Reshaping a nanobody against a Pseudomonas DUF2218 protein

The target is a DUF2218 domain-containing protein from Pseudomonas, and the sequence used here may be just one domain of it. The site is a face of beta strands and their adjoining loops, with hydrophobic side chains lying among charged and polar ones. All structures and binding effects described here are computed, and only experiments could confirm them.

Target sequence: MLYVSQAQISNPQAAAYLARLCQHWGRAARVLYDGRQGVVLDERSRRILRLQGECLQITLQCYDLAALDALECSVGSQLGGLLLDPKQALDWQRCARQQVA

Starting nanobody: QVQLVESGGGLVQAGDSLRLSCAASGLTPFILDLGWFRQAPGREREFVASIDLFYGSTYGTDSVKGRFAISRDNAKNTMYLQMNSLKPEDTAVYYCAADDGTSLSGTFDYWGQGTQVTVSS

Predicted starting complex, target first:
């Protein structure tokens, strides 16, 4: 089962947040980045970020629901730190699809 | 511009094999998956199989598991669907598709025009 979760944030610093997140995650994972999009690749999960104007869209893909819960929390915490506002809540929307390995 | 061109469809007998090809061009570095979908007349388009372009992991729907195998030739930017033990129920238009993972719906973002596979009993 592939689980997908998506949230977005509008902020004048969205491009800077994208760059900083990709730089930070690139210390421990493979990251694709071109200034407007970032993808952090792990074997069983993906963090996909897309910038459109001041809107940063964040899409998470995981094959395990508990891992998805943890990833939502981790990304939310890291983004909250960048905004210097730990109360910044992301509104995650989920779906799940059947996929058999 | 992403372009996906399917080939290899045709008319076969139940029990036969076919190999579909998808020639992919214009793939951006942010395309993460290639896959196959199919649509029989009067039915919704359904997922068949996909391959992760970075880790090579493959996924397939239950109805084709053990009969169909997806693979990729990185040097040629070509994806294949090997279809064995074909059944009349496999009759459909088969579509090659590519996904960059940004759609909440979880369907794929780019599509070929399709190739017809017809399996007679």
């Amino acid at each position: 089962m592939l689980y997908v979760s998506q949230a977005q944030i509008s902020n004048p610093q969205a491009a800077a947040y994208l760059a900083r997140l990709c730089q930070h995650w690139g210390r421990a994972a493979r990251v694709l980045y071109d200034g407007r999009q970032g993808v952090v690749l792990d074997e069983r999960s993906r963090r996909i970020l897309r910038l459109q104007g001041e809107c940063l869209q964040i899409t998470l893909q995981c094959y395990d629901l508990a891992a998805l819960d943890a990833l939502e929390c981790s990304v939310g915490s890291q983004l909250g730190g960048l905004l210097l506002d730990p109360k910044q809540a992301l509104d995650w929307q989920r779906c799940a699809r059947q996929q058999v390995a | 511009q992403v372009q996906l061109v399917e080939s290899g469809g045709g008319l076969v007998q139940a029990g036969d094999s076919l190999r579909l090809s998808c020639a992919a061009s214009g793939l951006t570095p942010f395309i993460l998956d290639l896959g196959w979908f199919r649509q029989a007349p009067g039915r919704e388009r359904e997922f068949v199989a996909s391959i992760d372009l970075f880790y090579g992991s493959t996924y397939g729907t239950d109805s084709v598991k053990g009969r169909f195998a997806i693979s990729r030739d990185n040097a040629k930017n070509t994806m294949y669907l090997q279809m064995n033990s074909l059944k009349p129920e496999d009759t459909a238009v088969y579509y090659c598709a590519a996904d960059d993972g940004t759609s909440l719906s979880g369907t794929f973002d780019y599509w070929g025009q399709g190739t017809q596979v017809t399996v007679s009993s």

Residues are numbered sequentially along each chain, without an antibody numbering scheme. In the starting model, the binder's CDR1 loop sets Phe30 and Leu32 against the strands, CDR2 lies around the target's Leu41 and Tyr63, and CDR3 reaches its Gln6 and Arg50. Each candidate makes one change to the parent, the best design so far.

With G101D in CDR3, predicted binding is far weaker. The binder's Gly101 only grazes the target's Ile48, Thr59 and Gln61, and with aspartate there the nanobody has no reliably modelled placement. The loop may need glycine's small size or backbone freedom to lie against these strands.

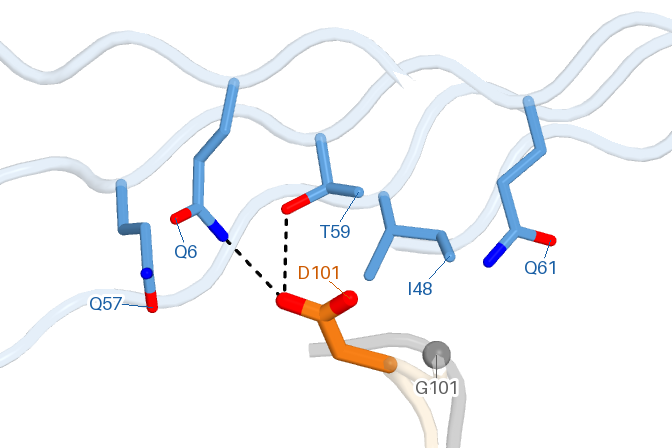
G101D near the target's Ile48, Thr59 and Gln61, with the old side chain gray, the new one orange and target residues blue. In every panel, a dashed line is a polar contact in that particular model; a bond that most other predictions lack is treated as absent in the text.

L32N in CDR1 is predicted to weaken binding greatly. The binder's Leu32 rests on the target's Val39, Arg46 and Ile48, and its backbone hydrogen-bonds to Arg46. With asparagine, the model settles on no convincing complex. A polar amide is probably a poor match for this largely greasy patch.

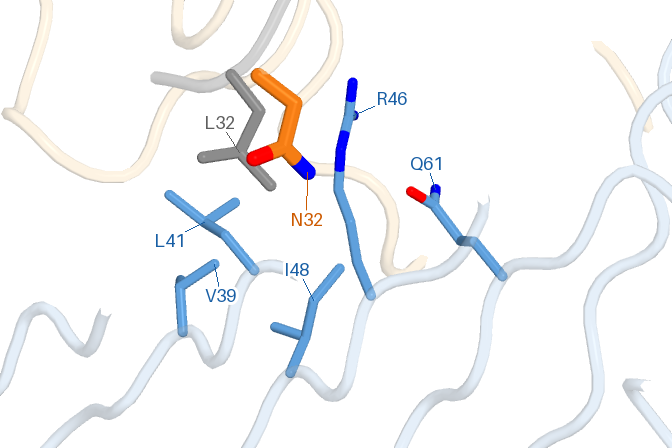
L32N beside the target's Val39, Arg46 and Ile48.

D52Y in CDR2 raises predicted affinity. The binder's Asp52 forms a salt bridge with the target's Arg46, whereas tyrosine packs against Leu41, Glu43 and Arg46 and hydrogen-bonds to the backbone of Asp42. This broader fit seems to outweigh the salt bridge and the contacts lost elsewhere, including backbone hydrogen bonds from the binder's Leu32 and Gly60. This candidate becomes the parent.

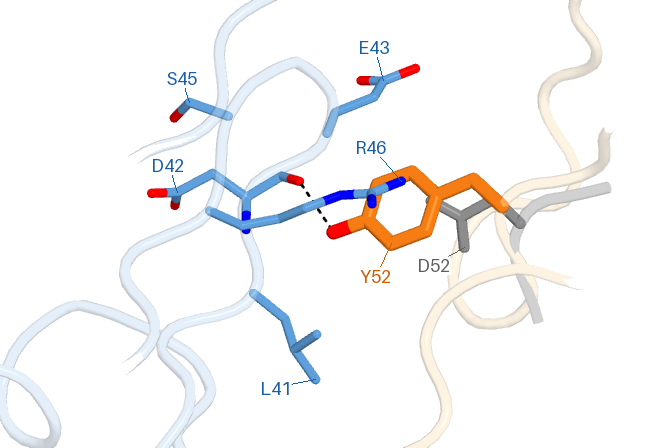
D52Y among the target's Leu41, Asp42, Glu43 and Arg46.

After T102N in CDR3, predicted affinity is about the same. The binder's Thr102 hydrogen-bonds to the target's Arg50 and, through its backbone, to Gln6, while asparagine keeps only the packing against Arg50. The salt bridge between the binder's Asp100 and Arg50 also goes, so these polar links may be worth less than they appear. The parent stays.

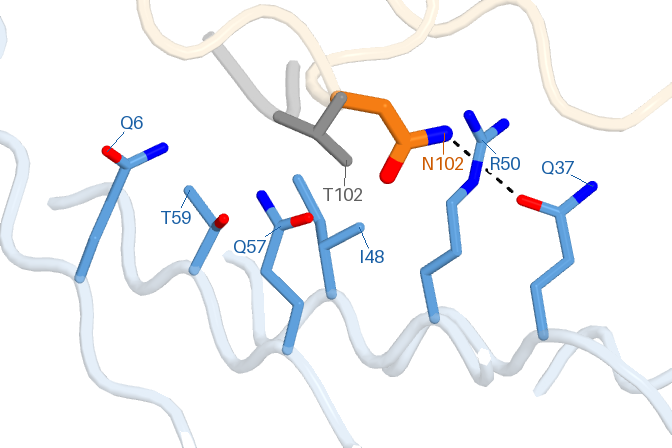
T102N near the target's Gln6 and Arg50.

L32Y is strongly disfavored by the calculation. Replacing the binder's leucine on the target's Val39, Arg46 and Ile48 again leaves no dependable binding orientation. Taken with the asparagine result, this suggests a spot that needs a nonpolar side chain of moderate size, with tyrosine perhaps too bulky.

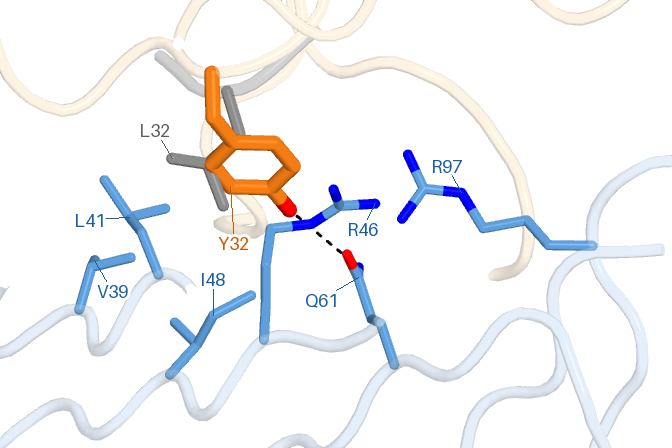
L32Y beside the target's Val39, Arg46 and Ile48.

For F54Y in CDR2, predicted binding is stronger. The binder's Phe54 lies against the target's Arg30 and Leu41, and tyrosine keeps both contacts while also reaching the target's Leu32. No new hydrogen bond appears, so the benefit may come from how the ring sits, or from a hydroxyl that suits a partly polar edge. The change is carried forward.

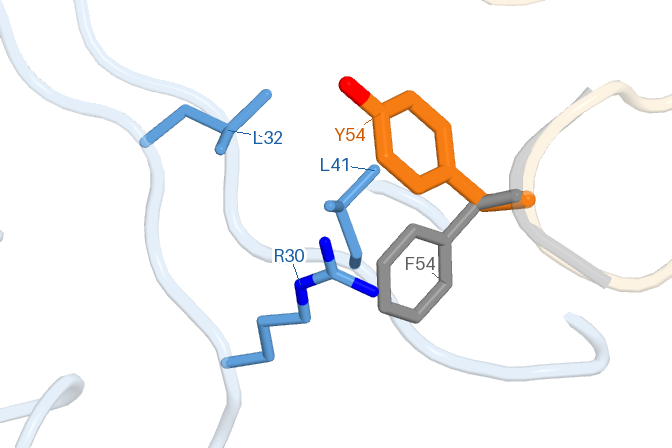
F54Y against the target's Arg30, Leu32 and Leu41.

Y59N, also in CDR2, leaves predicted binding essentially unchanged. The binder's Tyr59 leans on the target's Tyr63, Val100 and Ala101, while asparagine makes no lasting contact. The ring apparently adds little here, and the change is not kept.

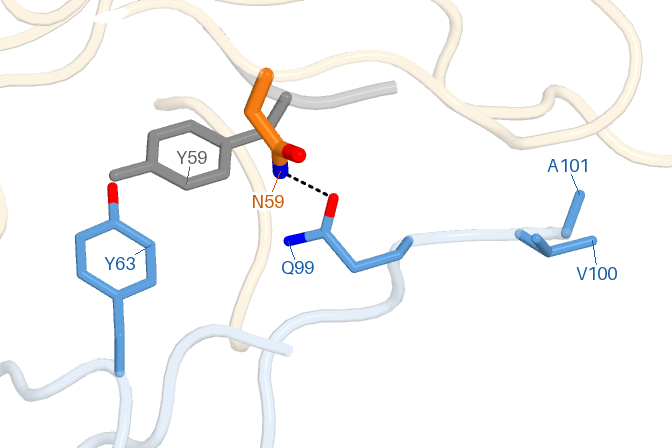
Y59N near the target's Tyr63, Val100 and Ala101.

The calculation neither favors nor disfavors Y52R. Arginine gives up tyrosine's packing and brings its charge near the target's Arg46, but it keeps the hydrogen bond to the backbone of Asp42 and adds one to that of Glu43. A few contacts return elsewhere too. Reaching this loop's backbone, which both residues do and aspartate does not, may be what counts. Tyr52 remains in the binder.

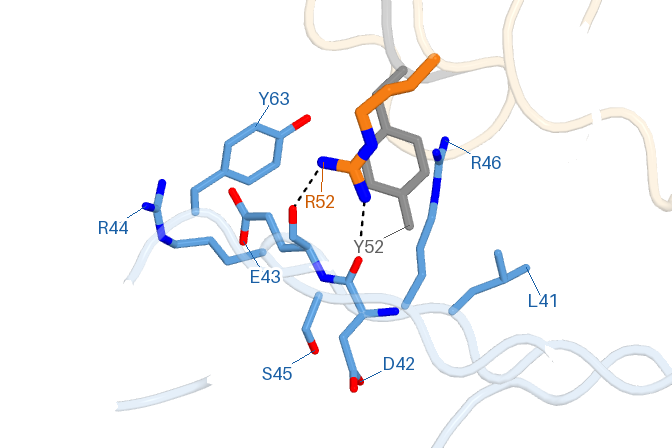
Y52R beside the target's Asp42, Glu43 and Arg46.

S105D in CDR3 makes no real difference to predicted affinity. The binder's Ser105 has no persistent partner, and aspartate merely brushes the target's Cys95 and Gln98. The position seems peripheral, and serine stays.

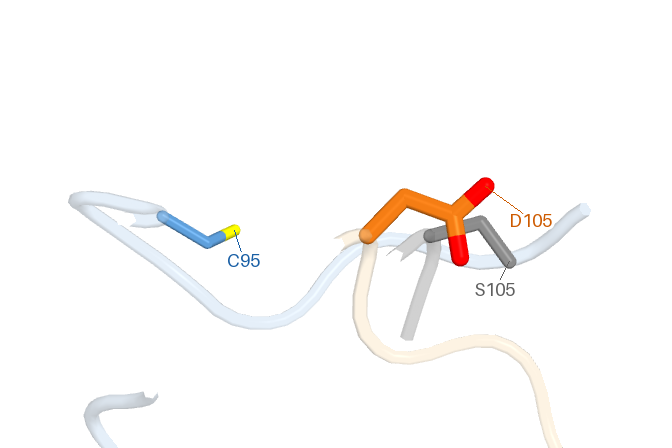
S105D near the target's Cys95.

D100R in CDR3 is predicted to strengthen binding. The binder's Asp100 has a salt bridge with the target's Arg50, and arginine replaces it with two positive charges close together, normally a penalty. The binder's Thr102 also loses its hydrogen bond to Arg50, while its Phe30 gains a contact with the target's Gly38. These contacts do not explain the gain, but the candidate is the new parent.

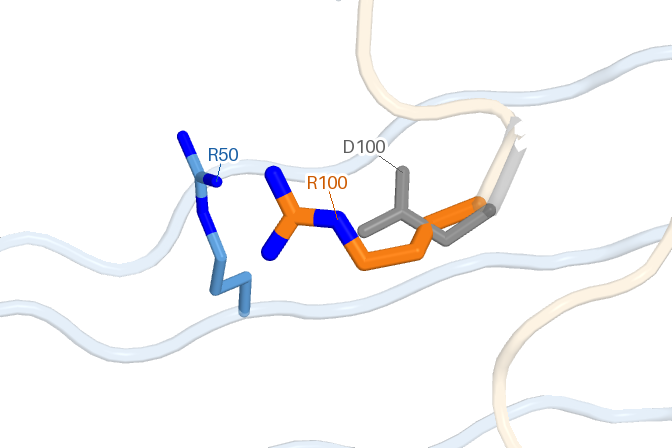
D100R next to the target's Arg50.

With F30R in CDR1, predicted affinity decreases sharply. The binder's Phe30 spreads over the target's Leu32, Tyr33, Asp34, Gln37, Gly38 and Val39, and arginine trades all of that for a salt bridge with Asp34. The binder's Tyr54 and Thr102 lose contacts as well. An ion pair seems a poor substitute for a ring that covers so much surface.

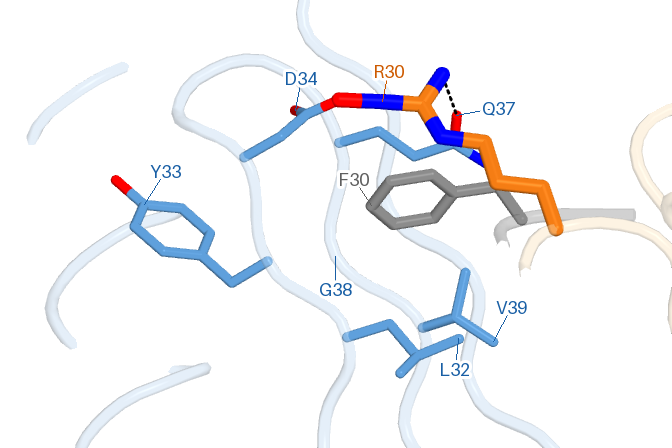
F30R over the target's Leu32, Tyr33, Asp34 and Val39.

Predicted affinity increases with Y59L. In the current parent, the binder's Tyr59 just skims the target's Met1, whereas leucine packs against both Met1 and Tyr63. A compact hydrophobic side chain may settle here in a way that neither tyrosine nor asparagine does. Although the binder's Phe30 loses its contact with the target's Gly38, Leu59 joins the parent.

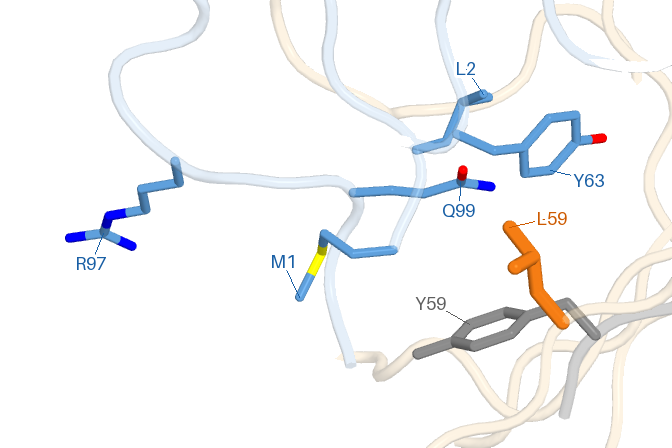
Y59L beside the target's Met1 and Tyr63.

L104S in CDR3 leaves predicted affinity roughly level. The binder's Leu104 nestles among the target's Val4, Gln6, Gln93, Arg94 and Cys95, while serine makes only glancing contact with Gln6 and Cys95. The contacts alone do not show why so much packing can go at so little cost. Leucine is retained.

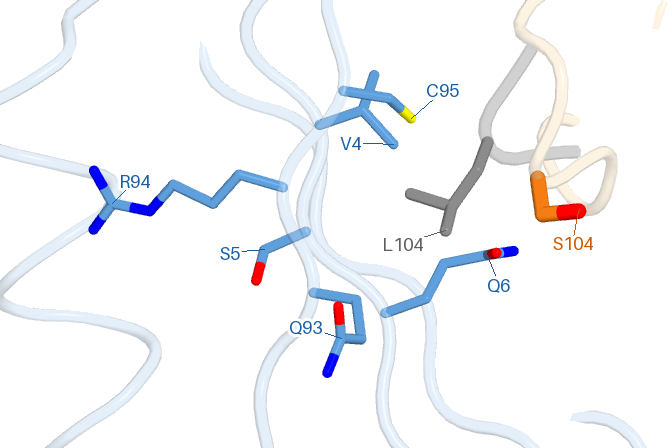
L104S among the target's Val4, Gln6, Gln93, Arg94 and Cys95.

S57I in CDR2 is neutral in the calculation. The binder's Ser57 already touches the target's Tyr63, and isoleucine extends the contact to Glu43. Extra hydrocarbon beside a charged residue probably earns little, and the parent is unchanged.

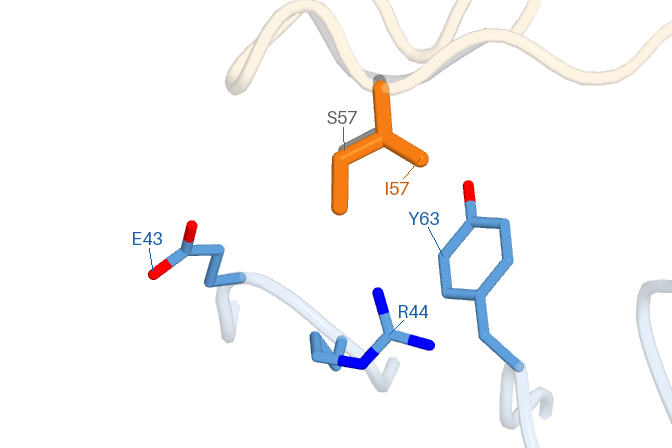
S57I near the target's Glu43 and Tyr63.

For F108S in CDR3, predicted affinity is lower. Neither side chain keeps up any contact with the target. Elsewhere, the binder's Arg100, Gly101 and Thr102 gain contacts with the target's Arg50 or Gln61, while its Leu104 leaves the target's Gln93. These shifts do not account for the decline. Phe108 may support the shape of the loop from within the nanobody, and it stays.

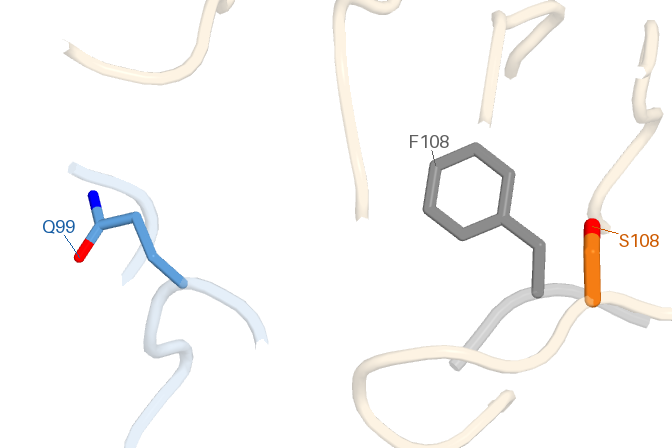
F108S with the target's Gln99.

R100M has no clear effect on predicted binding. Methionine removes the positive charge next to the target's Arg50 and lightly touches Ile48, and the binder's Thr102 recovers its hydrogen bond to Arg50. Since methionine matches arginine, the earlier gain may reflect removing aspartate or adding a longer side chain more than adding positive charge. Arg100 is kept.

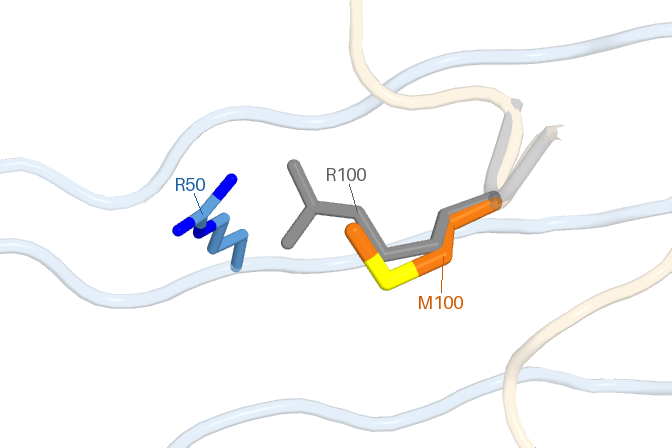
R100M next to the target's Arg50.

The best design overall carries D52Y, F54Y, Y59L and D100R. Its predicted binding is far stronger than the starting nanobody's, and its interface is modelled with confidence.

Final nanobody: QVQLVESGGGLVQAGDSLRLSCAASGLTPFILDLGWFRQAPGREREFVASIYLYYGSTLGTDSVKGRFAISRDNAKNTMYLQMNSLKPEDTAVYYCAADRGTSLSGTFDYWGQGTQVTVSS

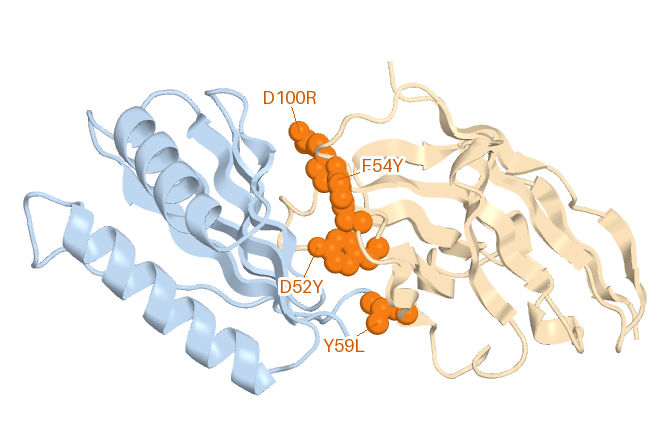
The whole final complex, with the target pale blue, the binder pale orange and the side chains that differ from the start as orange spheres.

The predictions favor a binder anchored by hydrophobic packing on the strands. That means an aromatic ring at binder position 30 over the target's Leu32, Tyr33 and Val39, and a leucine at binder position 32 against the target's Val39, Arg46 and Ile48. In CDR2, they favor tyrosine or arginine at 52 to reach the backbone of the target's Asp42, tyrosine at 54 on its Leu41, and leucine at 59 against its Met1 and Tyr63. The binder's Asp33 and Tyr55 also contact the target, but remain untested.

In CDR3, the calculations prefer arginine or methionine to aspartate at 100, and they support keeping Gly101 and Phe108. Binder positions 57, 102, 104 and 105 tolerate the changes tried. The choices predicted to do most harm are arginine at 30, asparagine or tyrosine at 32, and aspartate at 101. On this modelled surface, avoid giving up close packing for the sake of a salt bridge.